A binder for this site has to cover a broad nonpolar surface, formed where a β-sheet meets a helix, while accommodating the basic side chains and exposed backbone along its edges. Burying that surface displaces water, and any polar group buried with it needs a new partner. The target is a Bradyrhizobium protein containing a transcriptional coactivator p15 (PC4) C-terminal domain, and the binder is a three-helix miniprotein of 78 residues. All structures and effects on binding described here are computed rather than measured.

Target sequence: MTDKPTLAEPVTIGKMWKSPRDRKRTIVFAIKQYEGHTFLDCRLFDTNTEGQSVPTTKGVTIGMAQLTEFAANVGKSIAKARELGLIKPGPKLNTDEEFNSRPSHGGGE

Starting binder: MTAEEFIRLLVSSLQAVQEAYENGKISEEEYDAVMDILEEFMDADGEEDEDDEGGLARKLALLARLLALALEILAKNS

This is the structural model for those sequences.
């Protein structure tokens, strides 16, 4: 058994009401781990008769490895589009602002 | 970007959309459009298409669409 980090309980990233007019149901985004696999869970929760928020069968999971790969590819696509001039550059590198960003004193003033 | 950064951006954007709706800044139609995509996302594991490759691609497409729409709505109404 590896000593990888384990989650004793889900790490809730955020919640939102299913509807502003229905405070009994929430949509919960959490990171969970089961048998060494870490995943994002987005799931509808309902309130039982005891007043406890409980998960429903309506929800979806995505492995964190797959989501990591997806997010990285999104980042690469944006960077490539900038390189190709298809979208506006992000914060300019100093070279694009070289007329504004000289070395602090030009090397020996 | 990292997966955690993506998830946090998505969640904060969705929360902002709901807050904007509660504050009357966006229409019910705009809010419903976002929530319809989110609901479709939550139903993605229950589809008869149990092909993990096809199912994963659909889930990721819904996430991308959800974030894009949420950000577009927020940008228009900021």
């Amino acid at each position: 058994m590896t000593d990888k980090p384990t989650l004793a309980e889900p790490v809730t990233i955020g919640k939102m009401w299913k509807s502003p007019r229905d405070r009994k149901r929430t949509i919960v985004f959490a990171i969970k781990q089961y048998e060494g696999h870490t995943f994002l869970d987005c799931r509808l929760f309902d309130t039982n008769t005891e007043g406890q928020s409980v998960p429903t069968t309506k929800g979806v999971t995505i492995g964190m490895a797959q989501l990591t790969e997806f997010a990285a590819n999104v980042g690469k696509s944006i960077a490539k589009a900038r390189e190709l001039g298809l979208i506006k550059p992000g914060p300019k590198l100093n070279t694009d602002e070289e007329f504004n960003s000289r070395p602090s004193h030009g090397g020996g003033e | 970007m990292t997966a955690e950064e993506f998830i946090r951006l998505l969640v904060s954007s969705l929360q902002a959309v709901q807050e904007a709706y509660e504050n009357g800044k966006i229409s019910e139609e705009e809010y419903d459009a976002v929530m319809d995509i989110l609901e479709e996302f939550m139903d993605a594991d229950g589809e008869e298409d149990e092909d993990d490759e096809g199912g994963l691609a659909r889930k990721l497409a819904l996430l991308a669409r959800l974030l894009a729409l949420a950000l577009e709505i927020l940008a228009k109404n900021s």

Each step applies a set of swaps to the working design, the best binder so far, and is judged against it.

Following M1Y, E39R and K59V, the binder is predicted to bind far less tightly, and the working design stands. The variant has no reliable pose. In the original, binder Met1 rests on target Ala71 and Val74, binder Glu39 pairs with target Lys18 and Lys58, and binder Lys59 lies on target Val60 and Ile62 while hydrogen-bonding to the Thr61 backbone. Arginine would face like charges, and valine cannot supply that side-chain hydrogen bond, so either could contribute.

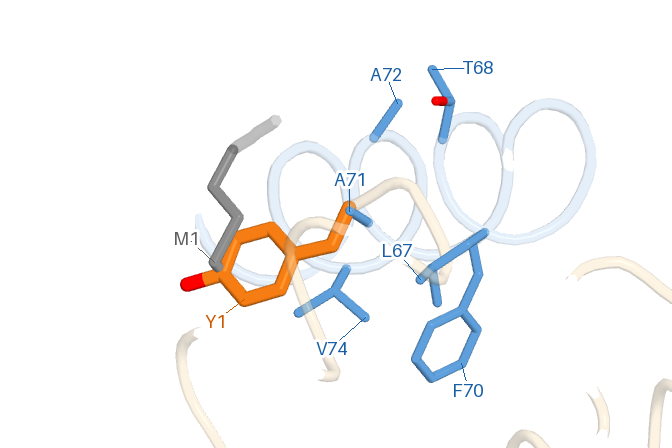
M1Y laid onto the earlier pose near target Ala71 and Val74, with the old side chain gray, the new one orange and target residues blue. Only one of the repeated predictions is pictured each time, with dashes for its possible hydrogen bonds; a bond that most other predictions lack is treated as absent in the text.

The modeled complex suggests that D49Y with L63M tightens binding, and this variant becomes the working design. Binder Leu63 touches target Ile62, whereas the longer, flexible methionine also reaches target Leu67. Binder Leu60 gains Ile62 as well, although binder Met1 loses target Val74. Loop position 49 has no persistent contact before or after, making fuller nonpolar packing the likelier explanation, though neither swap is tested alone.

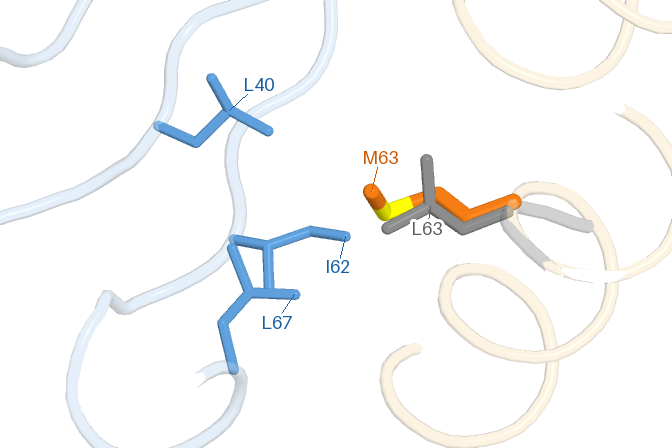
L63M with target Leu40, Ile62 and Leu67.

According to the structural model, Q15M, L38M and E39D leave binding essentially unaffected, and they are not kept. Binder position 15 loses its hydrogen bond to the target Lys15 backbone. Binder Met38 keeps target Ile27 but trades Met16 for Phe29. Binder Asp39 pairs with target Lys18 alone, while binder Glu22 gains a salt bridge to target Arg23. These changes may be individually small or may cancel.

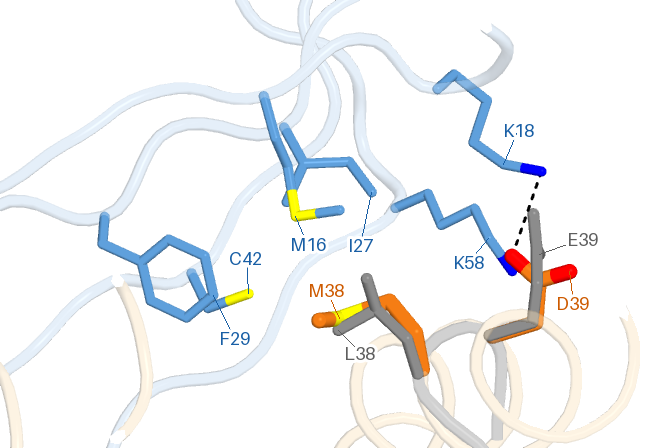
L38M and E39D with target Met16, Lys18, Ile27, Phe29 and Lys58.

A3W with Y31F makes predicted binding much weaker, and both are discarded. Binder Ala3 sits against target Leu67 and Thr68, and binder Tyr31 against target Pro20, but neither replacement holds a contact. Binder Ile7, Tyr21 and Met35 also lose their respective contacts with target Met64, Pro20 and Met16. Tryptophan may be too bulky to lie against the target helix, although the missing tyrosine hydroxyl could matter too.

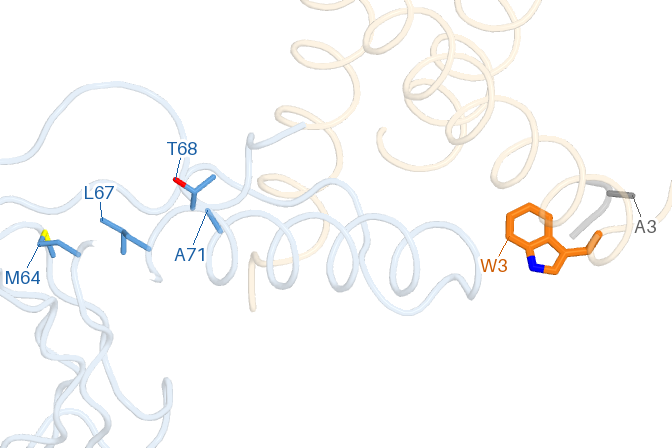
A3W with target Met64, Leu67, Thr68 and Ala71.

Incorporating Q15E, E39D and G55R is expected to boost affinity, and all three enter the working design. Binder Glu15 keeps the hydrogen bond to the target Lys15 backbone, and binder Asp39 keeps salt bridges to target Lys18 and Lys58. Binder position 55 makes no lasting contact as either residue. The contacts therefore do not explain the gain. An extra carboxylate near a basic edge might help, as might replacing a flexible glycine in the third helix.

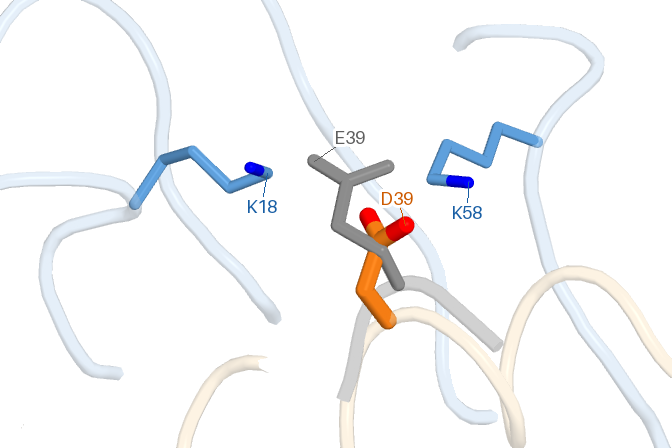
E39D with target Lys18 and Lys58.

With I7L, F41L and K59Q, the binder is predicted to bind far less tightly, so the working design is retained. Binder Leu7 keeps target Leu40, Met64 and Leu67 but loses Ile13. Binder Phe41 spans target Cys42, Val60 and Ile62, whereas leucine reaches only Val60. Binder Gln59 likewise keeps only Val60. The hydrogen bonds from binder positions 15, 45 and 59 to the target backbone all disappear, suggesting that these conservative-looking swaps together unsettle the fit across the sheet.

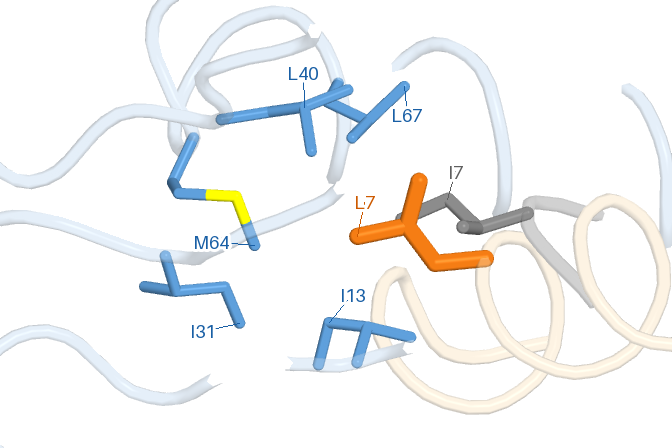
I7L with target Ile13, Leu40, Met64 and Leu67.

The modeled complex suggests that E15M with E72D does not appreciably change binding, and neither is adopted. Binder Met15 only grazes target Gly14 and Lys15, giving up the backbone hydrogen bond, while binder position 72 remains without a steady partner. Methionine at 15 has now appeared in two neutral variants, so that bond seems dispensable.

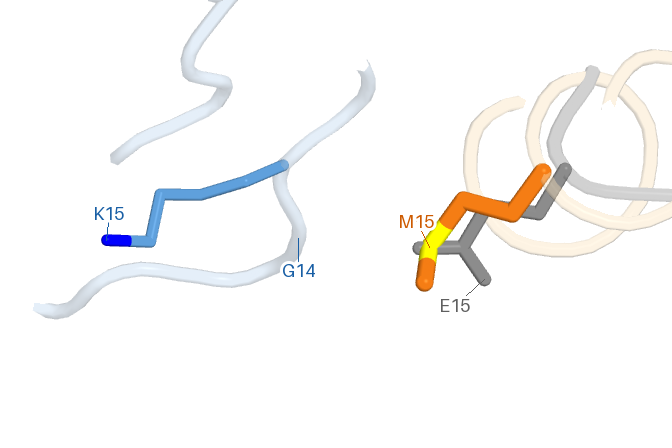
E15M with target Gly14 and Lys15.

According to the structural model, Y21F and M42L leave binding about where it is, and the working design is unchanged. Binder Phe21 lies on target Pro20 as tyrosine does, implying that the ring suffices. Binder Leu42 loses target Leu44 but keeps Ile27, Cys42, Arg43 and Lys58. Its hydrogen bond to target Gly59 survives, as befits a bond between two backbones.

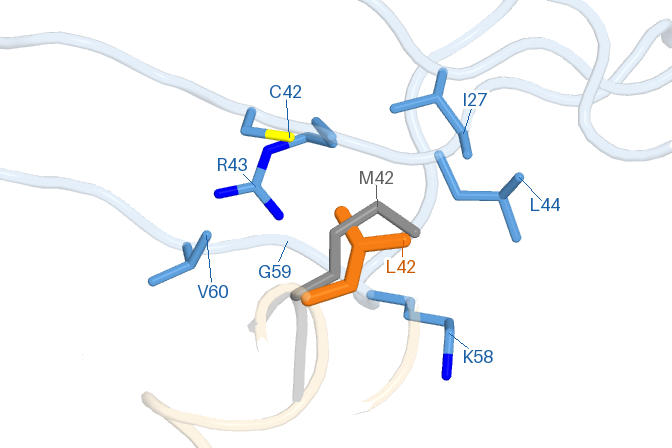
M42L with target Ile27, Cys42, Arg43, Leu44, Lys58 and Gly59.

D39G with D45F makes predicted binding far weaker, and the pair is dropped. No dependable pose emerges. Glycine removes the binder carboxylate that pairs with target Lys18 and Lys58, and may loosen the second helix. Phenylalanine cannot reproduce the hydrogen bond from binder Asp45, which lies against target Val60, to the Thr61 backbone. Two polar anchors go at once, so their shares are unknown.

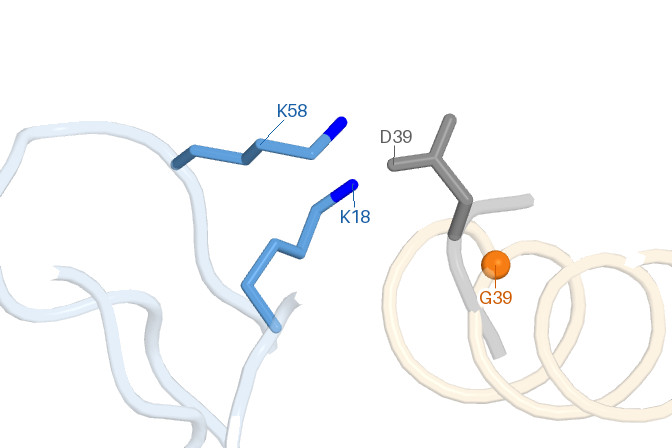
D39G laid onto the earlier pose beside target Lys18 and Lys58.

Incorporating M1I, F6H and L71F is expected to reduce affinity sharply, and they are set aside. The variant's placement is uncertain. In the working design, binder Met1 covers target Ala71 and Val74, and binder Phe6 covers target Phe70 and Ala71. The smaller, more polar histidine plausibly suits this nonpolar helix face poorly. Binder Leu71 has no regular target contact, so its swap might act through the binder's own fold.

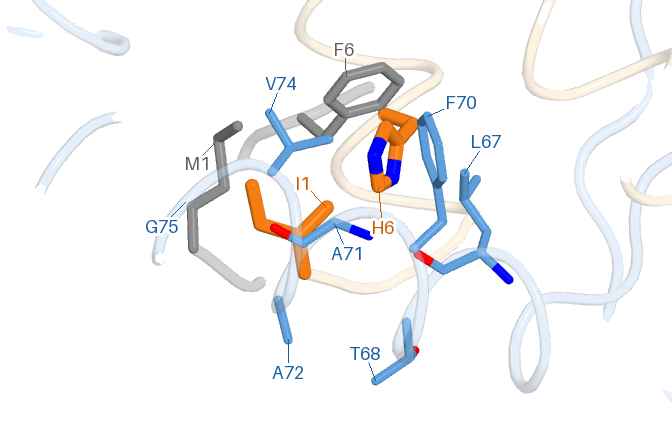
M1I and F6H laid onto the earlier pose near target Phe70, Ala71 and Val74.

Following L9F, V11A and K59P, the binder is predicted to bind much less tightly, and the working design stays. Again there is no trustworthy pose. Binder Leu9 has no steady contact to lose, but binder Val11 packs against target Ile13, Gly14 and Phe29, a patch alanine would fill less well. Proline removes the binder Lys59 side chain that bonds to target Thr61, and probably distorts the third helix.

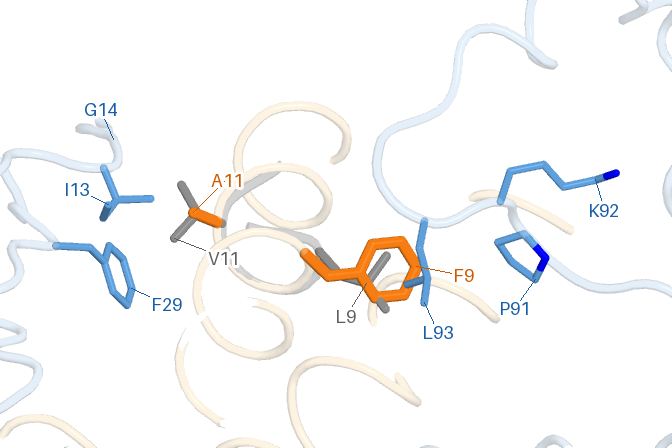
V11A and L9F laid onto the earlier pose, with target Ile13, Gly14, Phe29 and Pro91 to Leu93.

The modeled complex suggests that L10I with F41D greatly loosens binding, and neither is carried forward. The variant cannot be placed with confidence. Binder Leu10 only brushes target Phe29, whereas binder Phe41 covers target Cys42, Val60 and Ile62. Aspartate is the stronger suspect, since it would both strip away that packing and bring a charge onto a nonpolar patch.

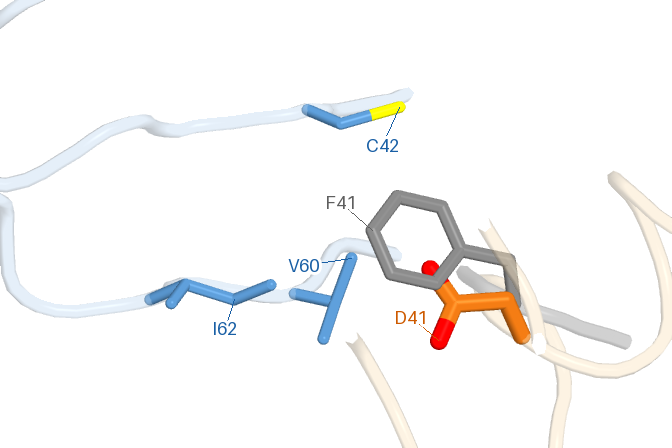
F41D laid onto the earlier pose beside target Cys42, Val60 and Ile62.

According to the structural model, E15A, F41M and L56A decrease binding, and they are not retained. Binder Ala15 loses the bond to target Lys15, while binder Ala56 still touches target Gln66. Binder Met41 holds target Cys42 and Val60 but not Ile62, which binder Leu60 also loses. Binder Met42 trades target Leu44 for Gly59. Since the bond at 15 appears expendable, thinner packing around Ile62 is a reasonable explanation.

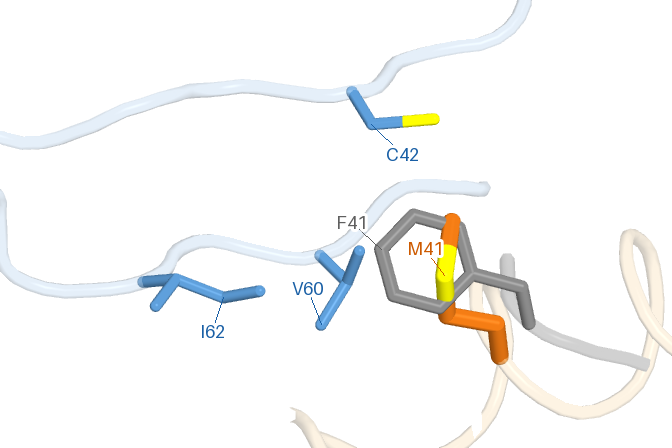
F41M with target Cys42, Val60 and Ile62.

I7M with L38Q makes predicted binding far weaker, leaving the working design in place. No convincing pose is found. Binder Ile7 normally fits among target Ile13, Leu40, Met64 and Leu67, and may depend on its branched shape. Binder Leu38 lies on target Met16 and Ile27, where glutamine would introduce a polar amide. Methionine's earlier tolerance at 38 is consistent with a need for nonpolar character there.

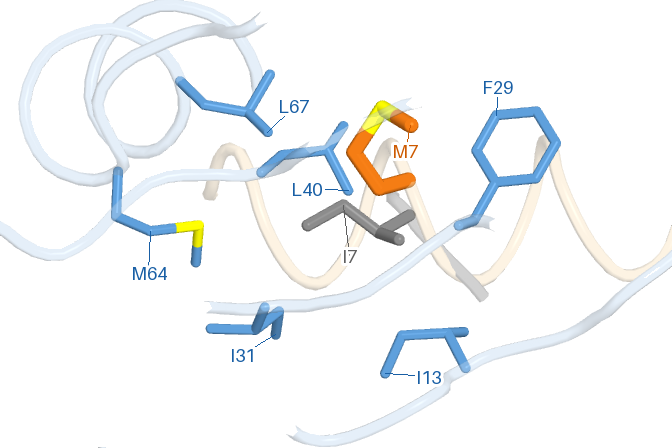
I7M laid onto the earlier pose among target Ile13, Leu40, Met64 and Leu67.

Incorporating M1L, Y21A and L60M is expected to reduce affinity, and the swaps are declined. Binder Met60 adds target Gln66 and Leu67 to Ile62 and Phe70, and binder Glu22 gains a hydrogen bond to target Trp17. However, binder Leu1 keeps target Ala71 without Val74, binder Ala21 no longer reaches target Pro20, and binder Val11 loses target Gly14. The losses, perhaps especially the ring at 21, appear to outweigh the additions.

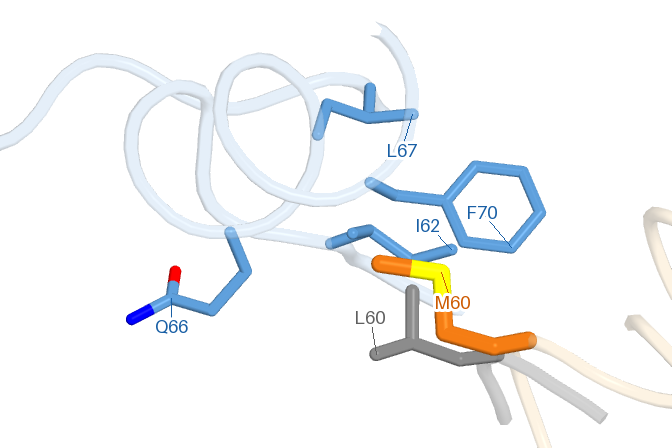
L60M with target Ile62, Gln66, Leu67 and Phe70.

Following A3Y and D45V, the binder is predicted to bind far less tightly, and the working design is kept. The pose is unresolved. Tyrosine puts another large ring where binder Ala3 meets target Leu67 and Thr68, while valine removes the binder Asp45 carboxylate that bonds to the target Thr61 backbone. Both swaps echo earlier setbacks, and either could be responsible.

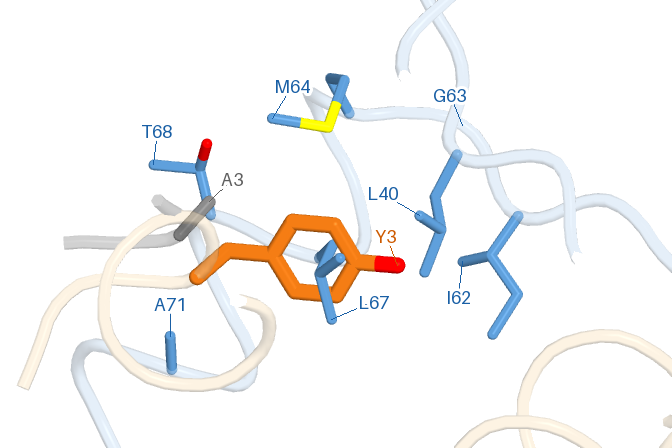
A3Y laid onto the earlier pose near target Met64, Leu67, Thr68 and Ala71.

The modeled complex suggests that A3D with Y31I loosens binding considerably, and both are left out. Binder Asp3 keeps target Leu67 and Thr68, adds Met64 and hydrogen-bonds to Thr68, while binder Ile31 loses target Pro20. Elsewhere, binder Phe6 gains target Val74, and binder Tyr21 and Glu22 engage target Trp17. These additions do not account for the outcome. Desolvating a carboxylate beside nonpolar residues may be costly, as may losing Tyr31.

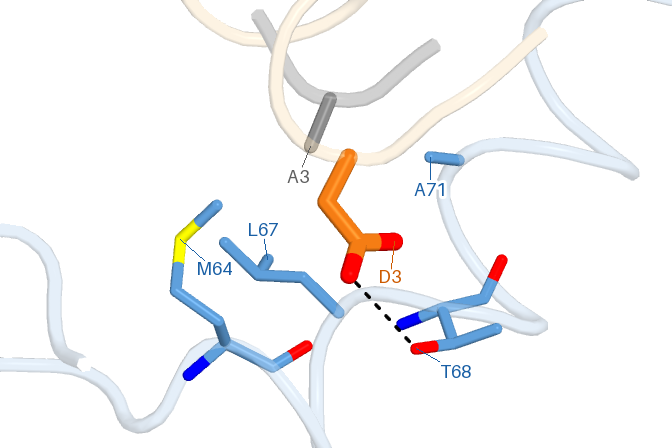
A3D with target Met64, Leu67, Thr68 and Ala71.

The best design overall carries D49Y and L63M from the second step, with Q15E, E39D and G55R from the fifth. It has a confidently modeled interface and is predicted to bind more tightly than the starting binder.

Final binder: MTAEEFIRLLVSSLEAVQEAYENGKISEEEYDAVMDILDEFMDADGEEYEDDEGRLARKLALMARLLALALEILAKNS

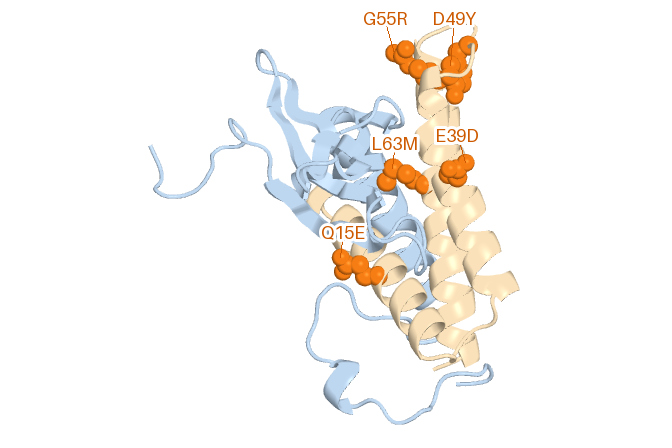
The final complex, with the target pale blue, the binder pale orange and side chains that differ from the start shown as orange spheres.

The predictions favor a closely fitted nonpolar center, although every preference is inferred from swaps made in combination. On the binder, this means branched Ile7 and Val11 over the patch around target Ile13, Phe6 against the target helix, and leucine or methionine at 38 and 42 over target Ile27. Target Ile62 appears best covered by aromatic binder Phe41, supported by Leu60 and by Met63, which extends to target Leu67. At the margins, the favored binder keeps Met1, a small uncharged residue at 3, and an aromatic ring at 21 alongside Tyr31 against target Pro20.

The favored polar contacts are an acid at binder position 39 facing target Lys18 and Lys58, and binder Asp45 and Lys59 bonding to the target Thr61 backbone. The hydrogen bond from binder position 15 seems optional. The predictions argue against bulk or charge at 3, polar or smaller groups in the nonpolar center, removing or reversing the charge at 39, and proline within a binding helix. They also caution against judging a swap by added contacts alone, since variants that gain them can still be predicted to bind less well.